# Mutating a minibinder against ubiquitin-conjugating enzyme E2 14

The target is ubiquitin-conjugating enzyme E2 14 from flowering plants (Mesangiospermae).

Target sequence: MANNQASLLLQKQLKDLCKKPVDGFSAGLVDEKNVFQWSVSIMGPPDTLYEGGFFNAIMSFPENYPVSPPTVTFTSEMWHPNVYSDGKVCISILHPPGDDPHGYELASERWTPVHTVESIVLSIISMLSGPNDESPANVEAAKEWRDNRAEFRKKVSRCVRRSQEML

Starting binder: EDLSEEDYEEIFEELIKYLIENKGKDFEEIKKELKKVRKKMKKKLKLKDRLRIFYRVLYKYLSEVSDFFLEHKKEILRILFQ

The two are predicted to dock like this:
Amino acid sequence: MANNQASLLLQKQLKDLCKKPVDGFSAGLVDEKNVFQWSVSIMGPPDTLYEGGFFNAIMSFPENYPVSPPTVTFTSEMWHPNVYSDGKVCISILHPPGDDPHGYELASERWTPVHTVESIVLSIISMLSGPNDESPANVEAAKEWRDNRAEFRKKVSRCVRRSQEML
Amino acid sequence: EDLSEEDYEEIFEELIKYLIENKGKDFEEIKKELKKVRKKMKKKLKLKDRLRIFYRVLYKYLSEVSDFFLEHKKEILRILFQ
């Protein structure tokens, strides 16, 4: 029952993104038979350090979606304070409830079932447009962003070039 | 006169819309259009600036063209920019 509901919702959300495209974003299924794994492309927003980048990622959805959030993992090289070295995106919208070892987080700061793939994508684009350190997944990138913006820019520029696959 | 950055944007936007509308056609036919676009472009702007403008236009249309672009990326870029 929950698996059927999640599958139908994901099919609808994929159709909705085709009807109302989000700039800089494209989505499809890794396998046409499995709606729980999406192959996505995210371009770096204009007028950001990521401009011209063509970044690939996998969104993996749980069987109880939208009760639990998906994971989003860049498969392209990415240098960003909120992206782990293995590519996993670490932003509060993707954190399931109850993962706060020191107490309660505000419900509005964590995953809730009202979120959609569109809202997740917009959050990731916002993350790229204005790197902010809420909860750093990459401490070195966060330190460079704060204290050595030139080195941060250099490493992001390398990511952009590699994502383009062109000399 | 020389082409402005806005002129390049218009050229690339027309190309991307053509690709969206014609992605079911034989790619050899699409190559002919890519070559026409290359000829329209004068080499006043450096390669990196022409690529930047191309990617800004692609950003606006990515959801409609990404599968086609990914399948033919190397050949499209080679024809347009080499």

All structures here, and all verdicts on whether binding rises, falls or holds, are computed rather than measured.

## 1. S66E

S66, on the binder's third helix, hydrogen-bonds to S26 in a target strand. The predicted outcome of S66E is a loss of binding.

The mutant cannot be placed reliably on the target, so its contacts are unknown. A longer, charged side chain may fit poorly among its present neighbours. The starting design remains the running best.

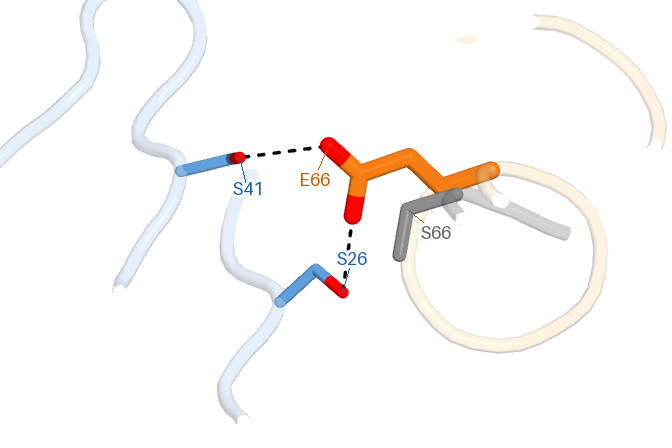
S66E beside target S26 and S41, with the old side chain gray, the new one orange and target residues blue. Each close-up shows one of several predicted models, with close polar atoms joined by dashes; a bond that most other predictions lack is treated as absent in the text.

## 2. R52Y

Binder R52, earlier in the same helix, rests against E51 in a target loop. The R52Y mutant's affinity is estimated to be far lower than that of the running best.

No dependable pose emerges. Arginine's positive charge probably suits this acidic neighbour better than a neutral, rigid ring does. R52 stays.

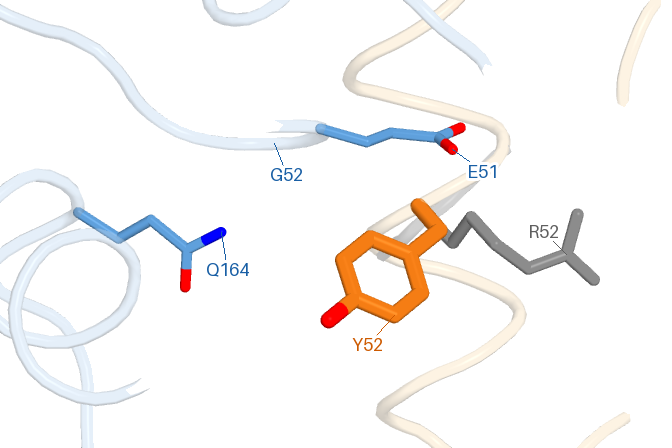
R52Y, overlaid on the earlier design's pose, with target E51, G52 and Q164.

## 3. L58K

L58K puts lysine in place of a third-helix leucine that touches target M43. This mutant is predicted to bind much more weakly than the running best.

Its placement is uncertain, but a likely cause is the cost of taking a charge out of water and setting it against nonpolar methionine. Leucine is retained.

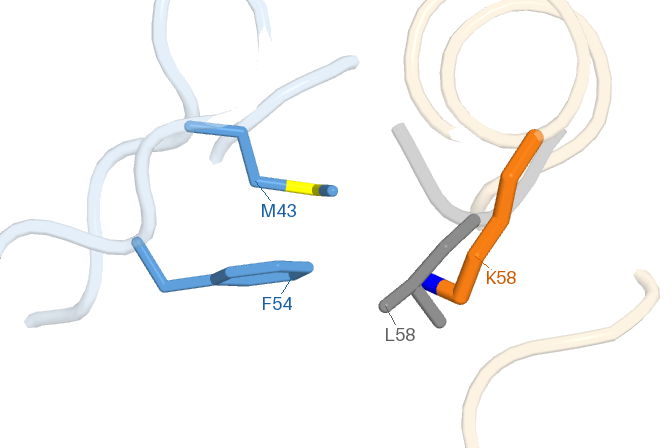
L58K with target M43 and F54.

## 4. S63V

Binder S63 lies against P21 in a target loop. When it changes to valine, the computed result is a steep decline in binding.

There is no trustworthy complex to inspect. Valine branches close to the backbone, so it may crowd the target or make the helix less stable. S63 stays.

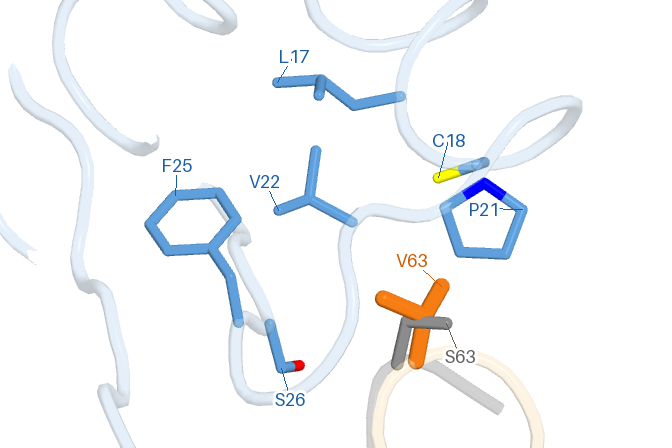
S63V among target residues including P21, F25 and S26.

## 5. L62W, S66E and K73R

Three mutations on the third helix come together: L62W, S66E and K73R. Beforehand, L62 contacts target G24, F25, S26, M43 and F54, and S66 hydrogen-bonds to target S26. K73 leans on target Q164 and hydrogen-bonds to the backbone of S163 and Q164. As I read the prediction, the combination is a gain for binding, and it becomes the running best.

W62 keeps most of leucine's partners and adds a hydrogen bond to target S41. E66 hydrogen-bonds to target S26 and touches S41, while R73 holds the backbone of target Q164 and reaches L167. Elsewhere, binder L70 trades target F54 for L167, and binder Y55 loses touch with M43 and Q164.

Tryptophan offers a broad nonpolar face and a hydrogen-bond donor, which plausibly suits this mixed patch, but no single mutation can take the credit. S66E was unfavorable alone, so either its effect depends on its neighbours or the other mutations outweigh it.

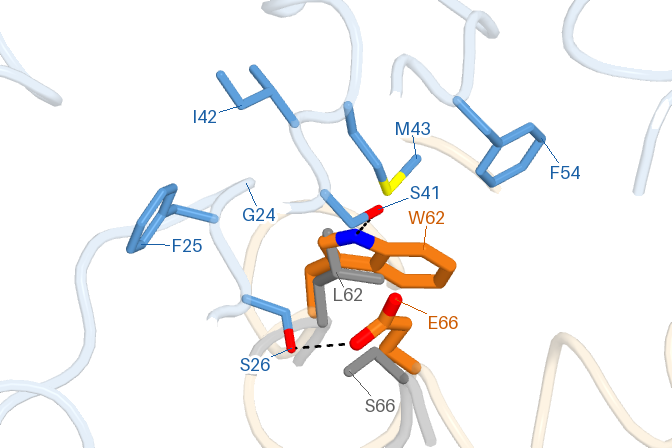
L62W and S66E with target residues including G24, F25, S26, S41, M43 and F54.

## 6. L70K

Binder L70 now sits against L167, the last residue of the target chain. The modelled outcome of L70K is a large gain in binding, and the mutation is carried forward.

K70 still contacts L167, and binder F69 now does too. These contacts hardly explain so large a change. Lysine may be better suited to a partly exposed edge, or be attracted to the target's terminal carboxylate, though no salt bridge appears.

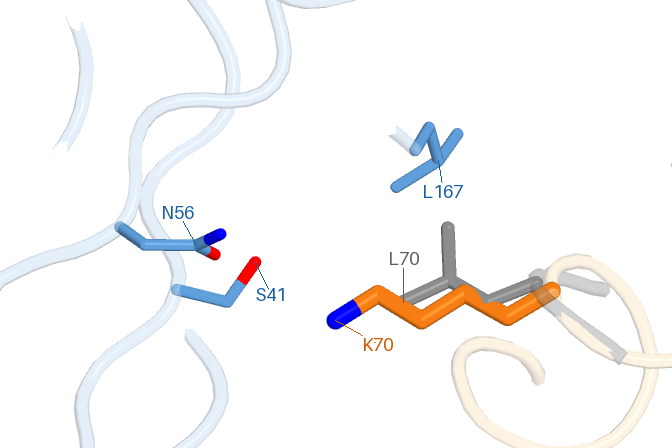
L70K with target S41, N56 and L167.

## 7. Y55F

In the running best, binder Y55 lies against target G52 and F54. Y55F removes only its hydroxyl, and the mutant's affinity is estimated to be lower.

F55 touches the same residues, so the contacts do not account for the loss. The hydroxyl may help through interactions with nearby water. Tyrosine stays.

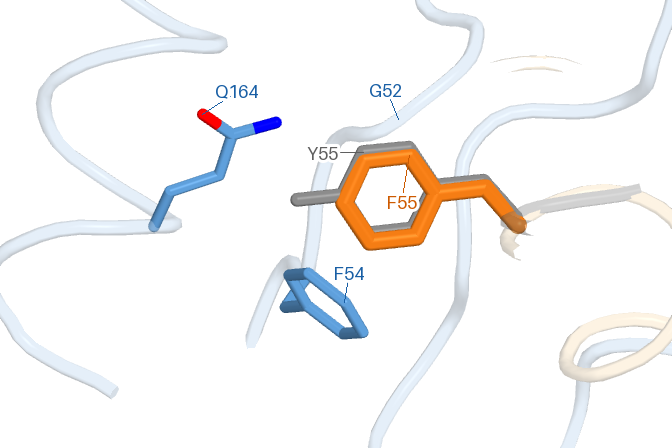
Y55F with target G52, F54 and Q164.

## 8. Y55L

Y55L replaces the same ring, over target G52 and F54, with a shorter aliphatic side chain. This binder is expected to bind far more weakly than the running best.

L55 only grazes target M43, G52 and F54. Binder R56 loses its salt bridge to target E51, although binder E66 gains a hydrogen bond to S41. Taken with Y55F, this suggests that both the ring's reach and its hydroxyl matter. The mutation is dropped.

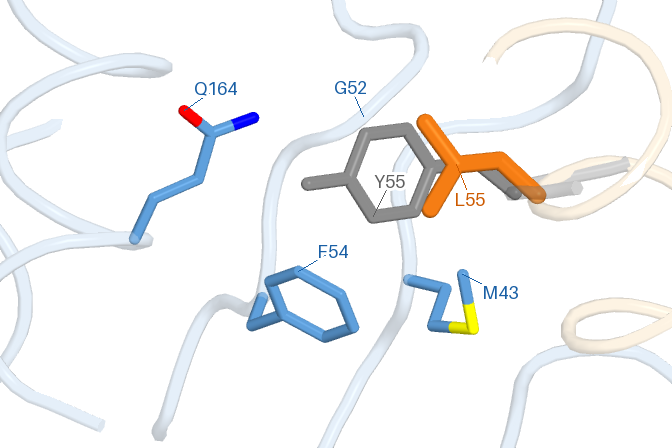
Y55L with target M43, G52, F54 and Q164.

## 9. F69Y

Binder F69 contacts target F54 and L167, and F69Y adds a hydroxyl to its ring. The predicted result for binding is an improvement, making this mutant the running best.

Y69 keeps those contacts, and binder R73 gains a hydrogen bond to the backbone of target E165. The hydroxyl has no evident partner on the target, so it may act indirectly by adjusting how this end of the helix sits.

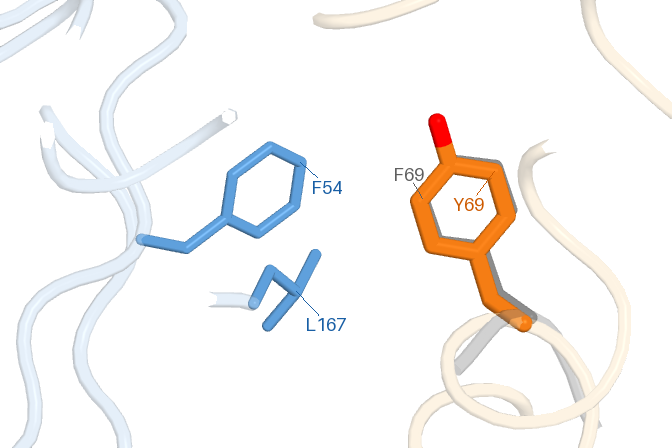
F69Y with target F54 and L167.

## 10. Y55E, Y59E and W62S

Y55E, Y59E and W62S replace three aromatic residues of the third helix. Y55 touches target G52 and F54. Y59 nestles among target D23, G24, M43, G44, P45 and P46, with a backbone-to-backbone hydrogen bond to G24. W62 covers target G24, F25, S41, M43 and F54 and hydrogen-bonds to S41. I take the computed result as a heavy loss for binding.

The mutant finds no convincing pose and is set aside. It probably gives up too much packing surface while adding negative charge near acidic target loops, but the individual effects cannot be separated.

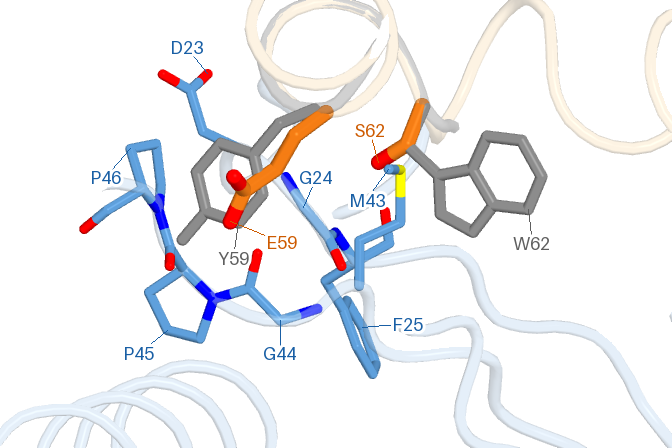
Y59E and W62S, overlaid on the earlier design's pose, with target D23 to F25 and M43 to P46.

## 11. R73D

Binder R73 hydrogen-bonds to the backbone of target Q164 and E165 and rests on L167. The predicted outcome of R73D is a large loss of binding.

The bound arrangement is uncertain. Aspartate is short and cannot donate hydrogen bonds to backbone carbonyls, and its charge is probably unwelcome at the C-terminal end of a target helix. R73 stays.

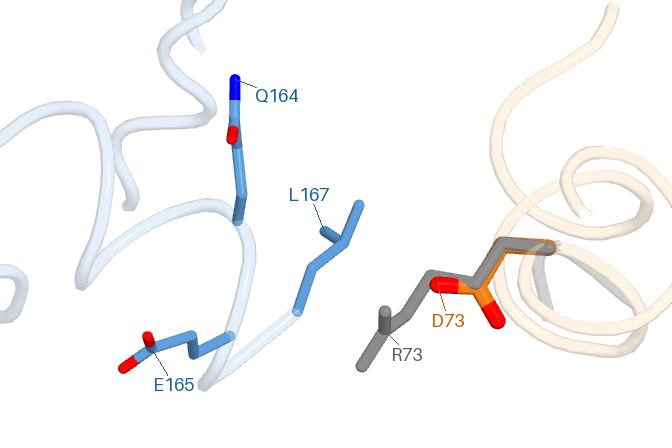
R73D, overlaid on the earlier design's pose, with target Q164, E165 and L167.

## 12. W62Q

Binder W62 spans the target patch of G24, F25, S41, M43 and F54. The W62Q mutant's estimated affinity is far below that of the running best.

Q62 hydrogen-bonds to target S41 and to the backbone of F25 and S41, and binder E66 also bonds to S41. However, neither Q62 nor binder L58 reaches target F54, and binder R73 loses its bond to E165. The added polar contacts apparently cannot replace the packing of a large ring, so tryptophan is kept.

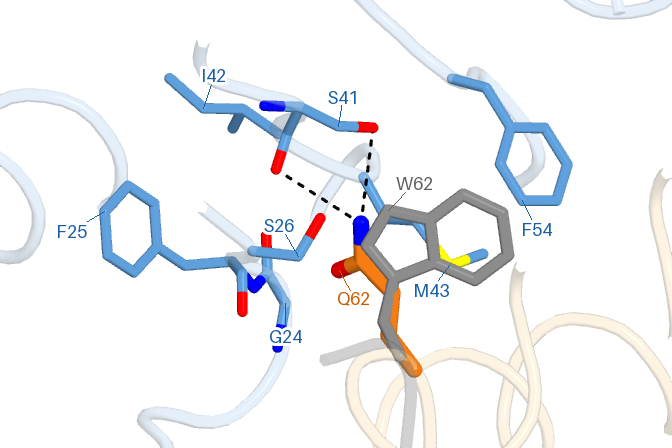
W62Q with target residues including G24, F25, S41, M43 and F54.

## 13. Y59H

Y59H alters the binder tyrosine lodged between target D23 and G24 and the stretch from M43 to P46. This mutant is modelled as binding much more weakly than the running best.

No reliable pose is found. Histidine's smaller, more polar ring likely covers this glycine- and proline-rich surface less well. Y59 stays.

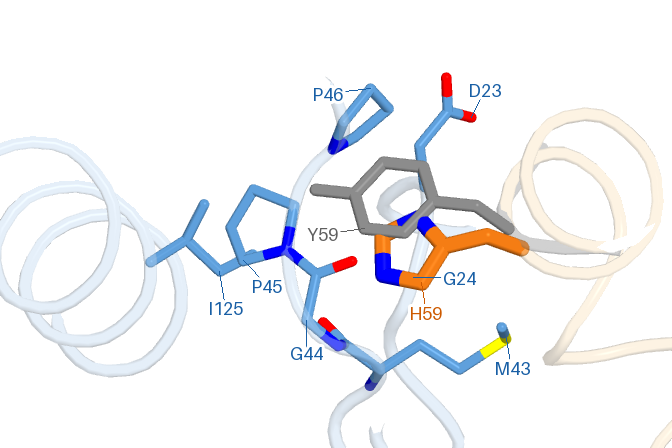
Y59H, overlaid on the earlier design's pose, with target D23, G24, M43 to P46 and I125.

## 14. R73L

R73L puts a nonpolar side chain where the binder's arginine meets target L167 and the backbone of Q164 and E165. The computed result is a sharp decline in binding.

L73 still touches L167 but makes no hydrogen bonds to the target, and binder Y69 loses its contact with L167. Nonpolar contact alone seems insufficient here, and the mutation is discarded.

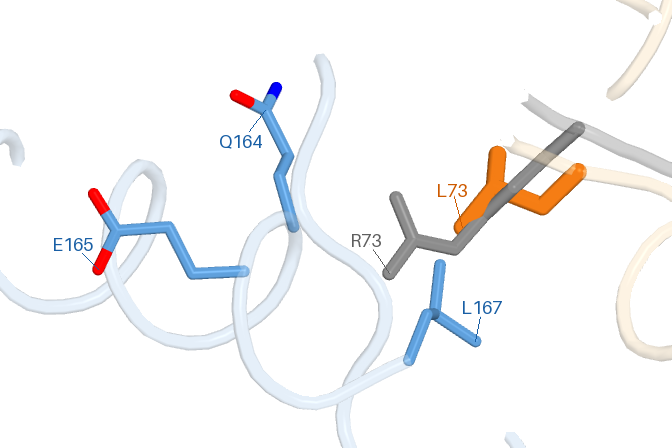
R73L with target Q164, E165 and L167.

## 15. R56K

Binder R56 lies on target P46 and forms salt bridges with D47 and E51. On my reading, R56K makes no real difference to predicted binding.

K56 keeps the P46 contact without the salt bridges, and binder W62 loses its packing against target S41. A positive charge near the acidic loop may be enough, perhaps because exposed salt bridges compete with water. The running best keeps R56.

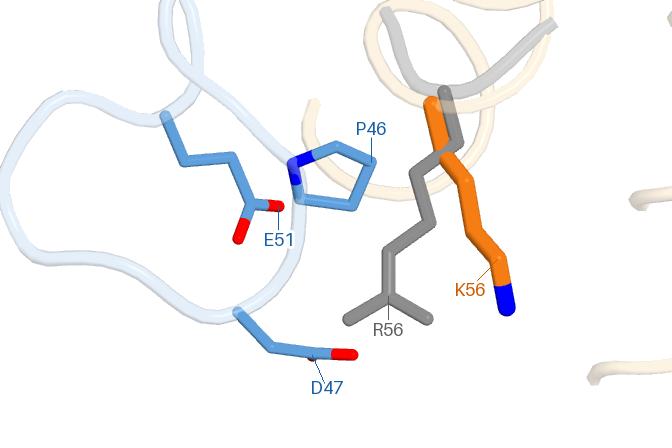
R56K with target P46, D47 and E51.

## 16. R73K

R73K restores the binder's original lysine where arginine engages target Q164, E165 and L167. The predicted outcome is no real change in binding.

K73 keeps the Q164 backbone bond and the L167 contact, but not the bond to E165. Since aspartate and leucine both fare badly, the position appears to need a long, positive hydrogen-bond donor. R73 is retained.

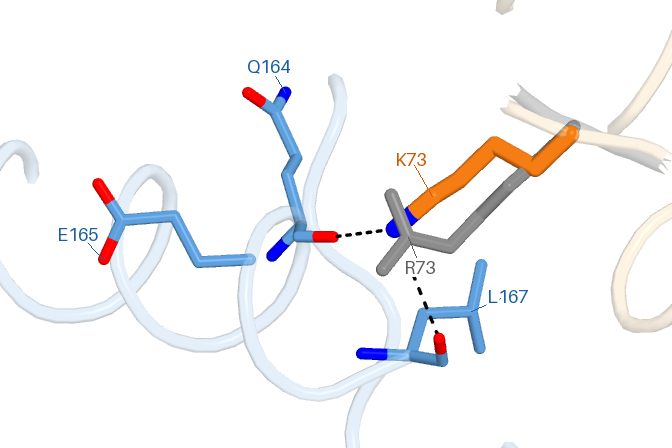
R73K with target Q164, E165 and L167.

## What this target wants from a binder

The best design overall is mutant 9, which carries L62W, S66E, F69Y, L70K and K73R. It is predicted to bind far better than the starting design, and its interface is modelled with confidence.

Final binder: EDLSEEDYEEIFEELIKYLIENKGKDFEEIKKELKKVRKKMKKKLKLKDRLRIFYRVLYKYWSEVEDFYKEHRKEILRILFQ

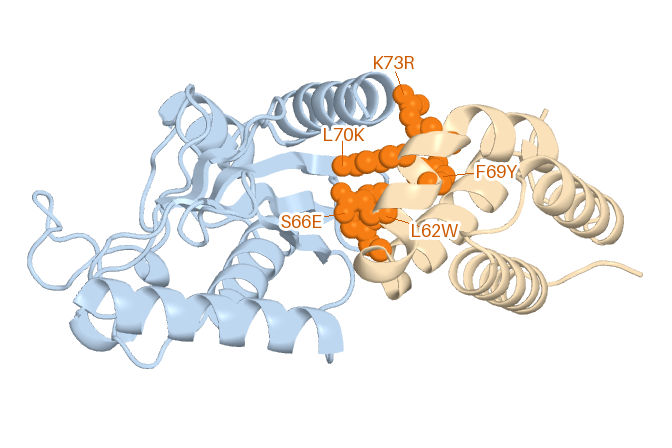
The final complex, with the target pale blue, the binder pale orange and side chains that differ from the start as orange spheres.

The predictions favor a single binder helix with an aromatic and nonpolar middle. Y59 fits against the target's glycine- and proline-rich loops, W62 and L58 cover target M43 and F54, and Y55 and Y69 also meet F54. Tyrosine is preferred to phenylalanine at binder positions 55 and 69.

They also favor positive side chains at both ends of this binder surface. R52 and either arginine or lysine at 56 face the target loop bearing D47 and E51. K70 and either arginine or lysine at 73 face the target's C-terminus. Binder E66 hydrogen-bonds to target S26, but it improved the design only as part of a combination with L62W and K73R.

On the binder, the predictions argue against shrinking the rings at 55, 59 or 62, even in exchange for extra hydrogen bonds. They also disfavor tyrosine at 52, lysine at 58, valine at 63, and an acidic or purely nonpolar residue at 73.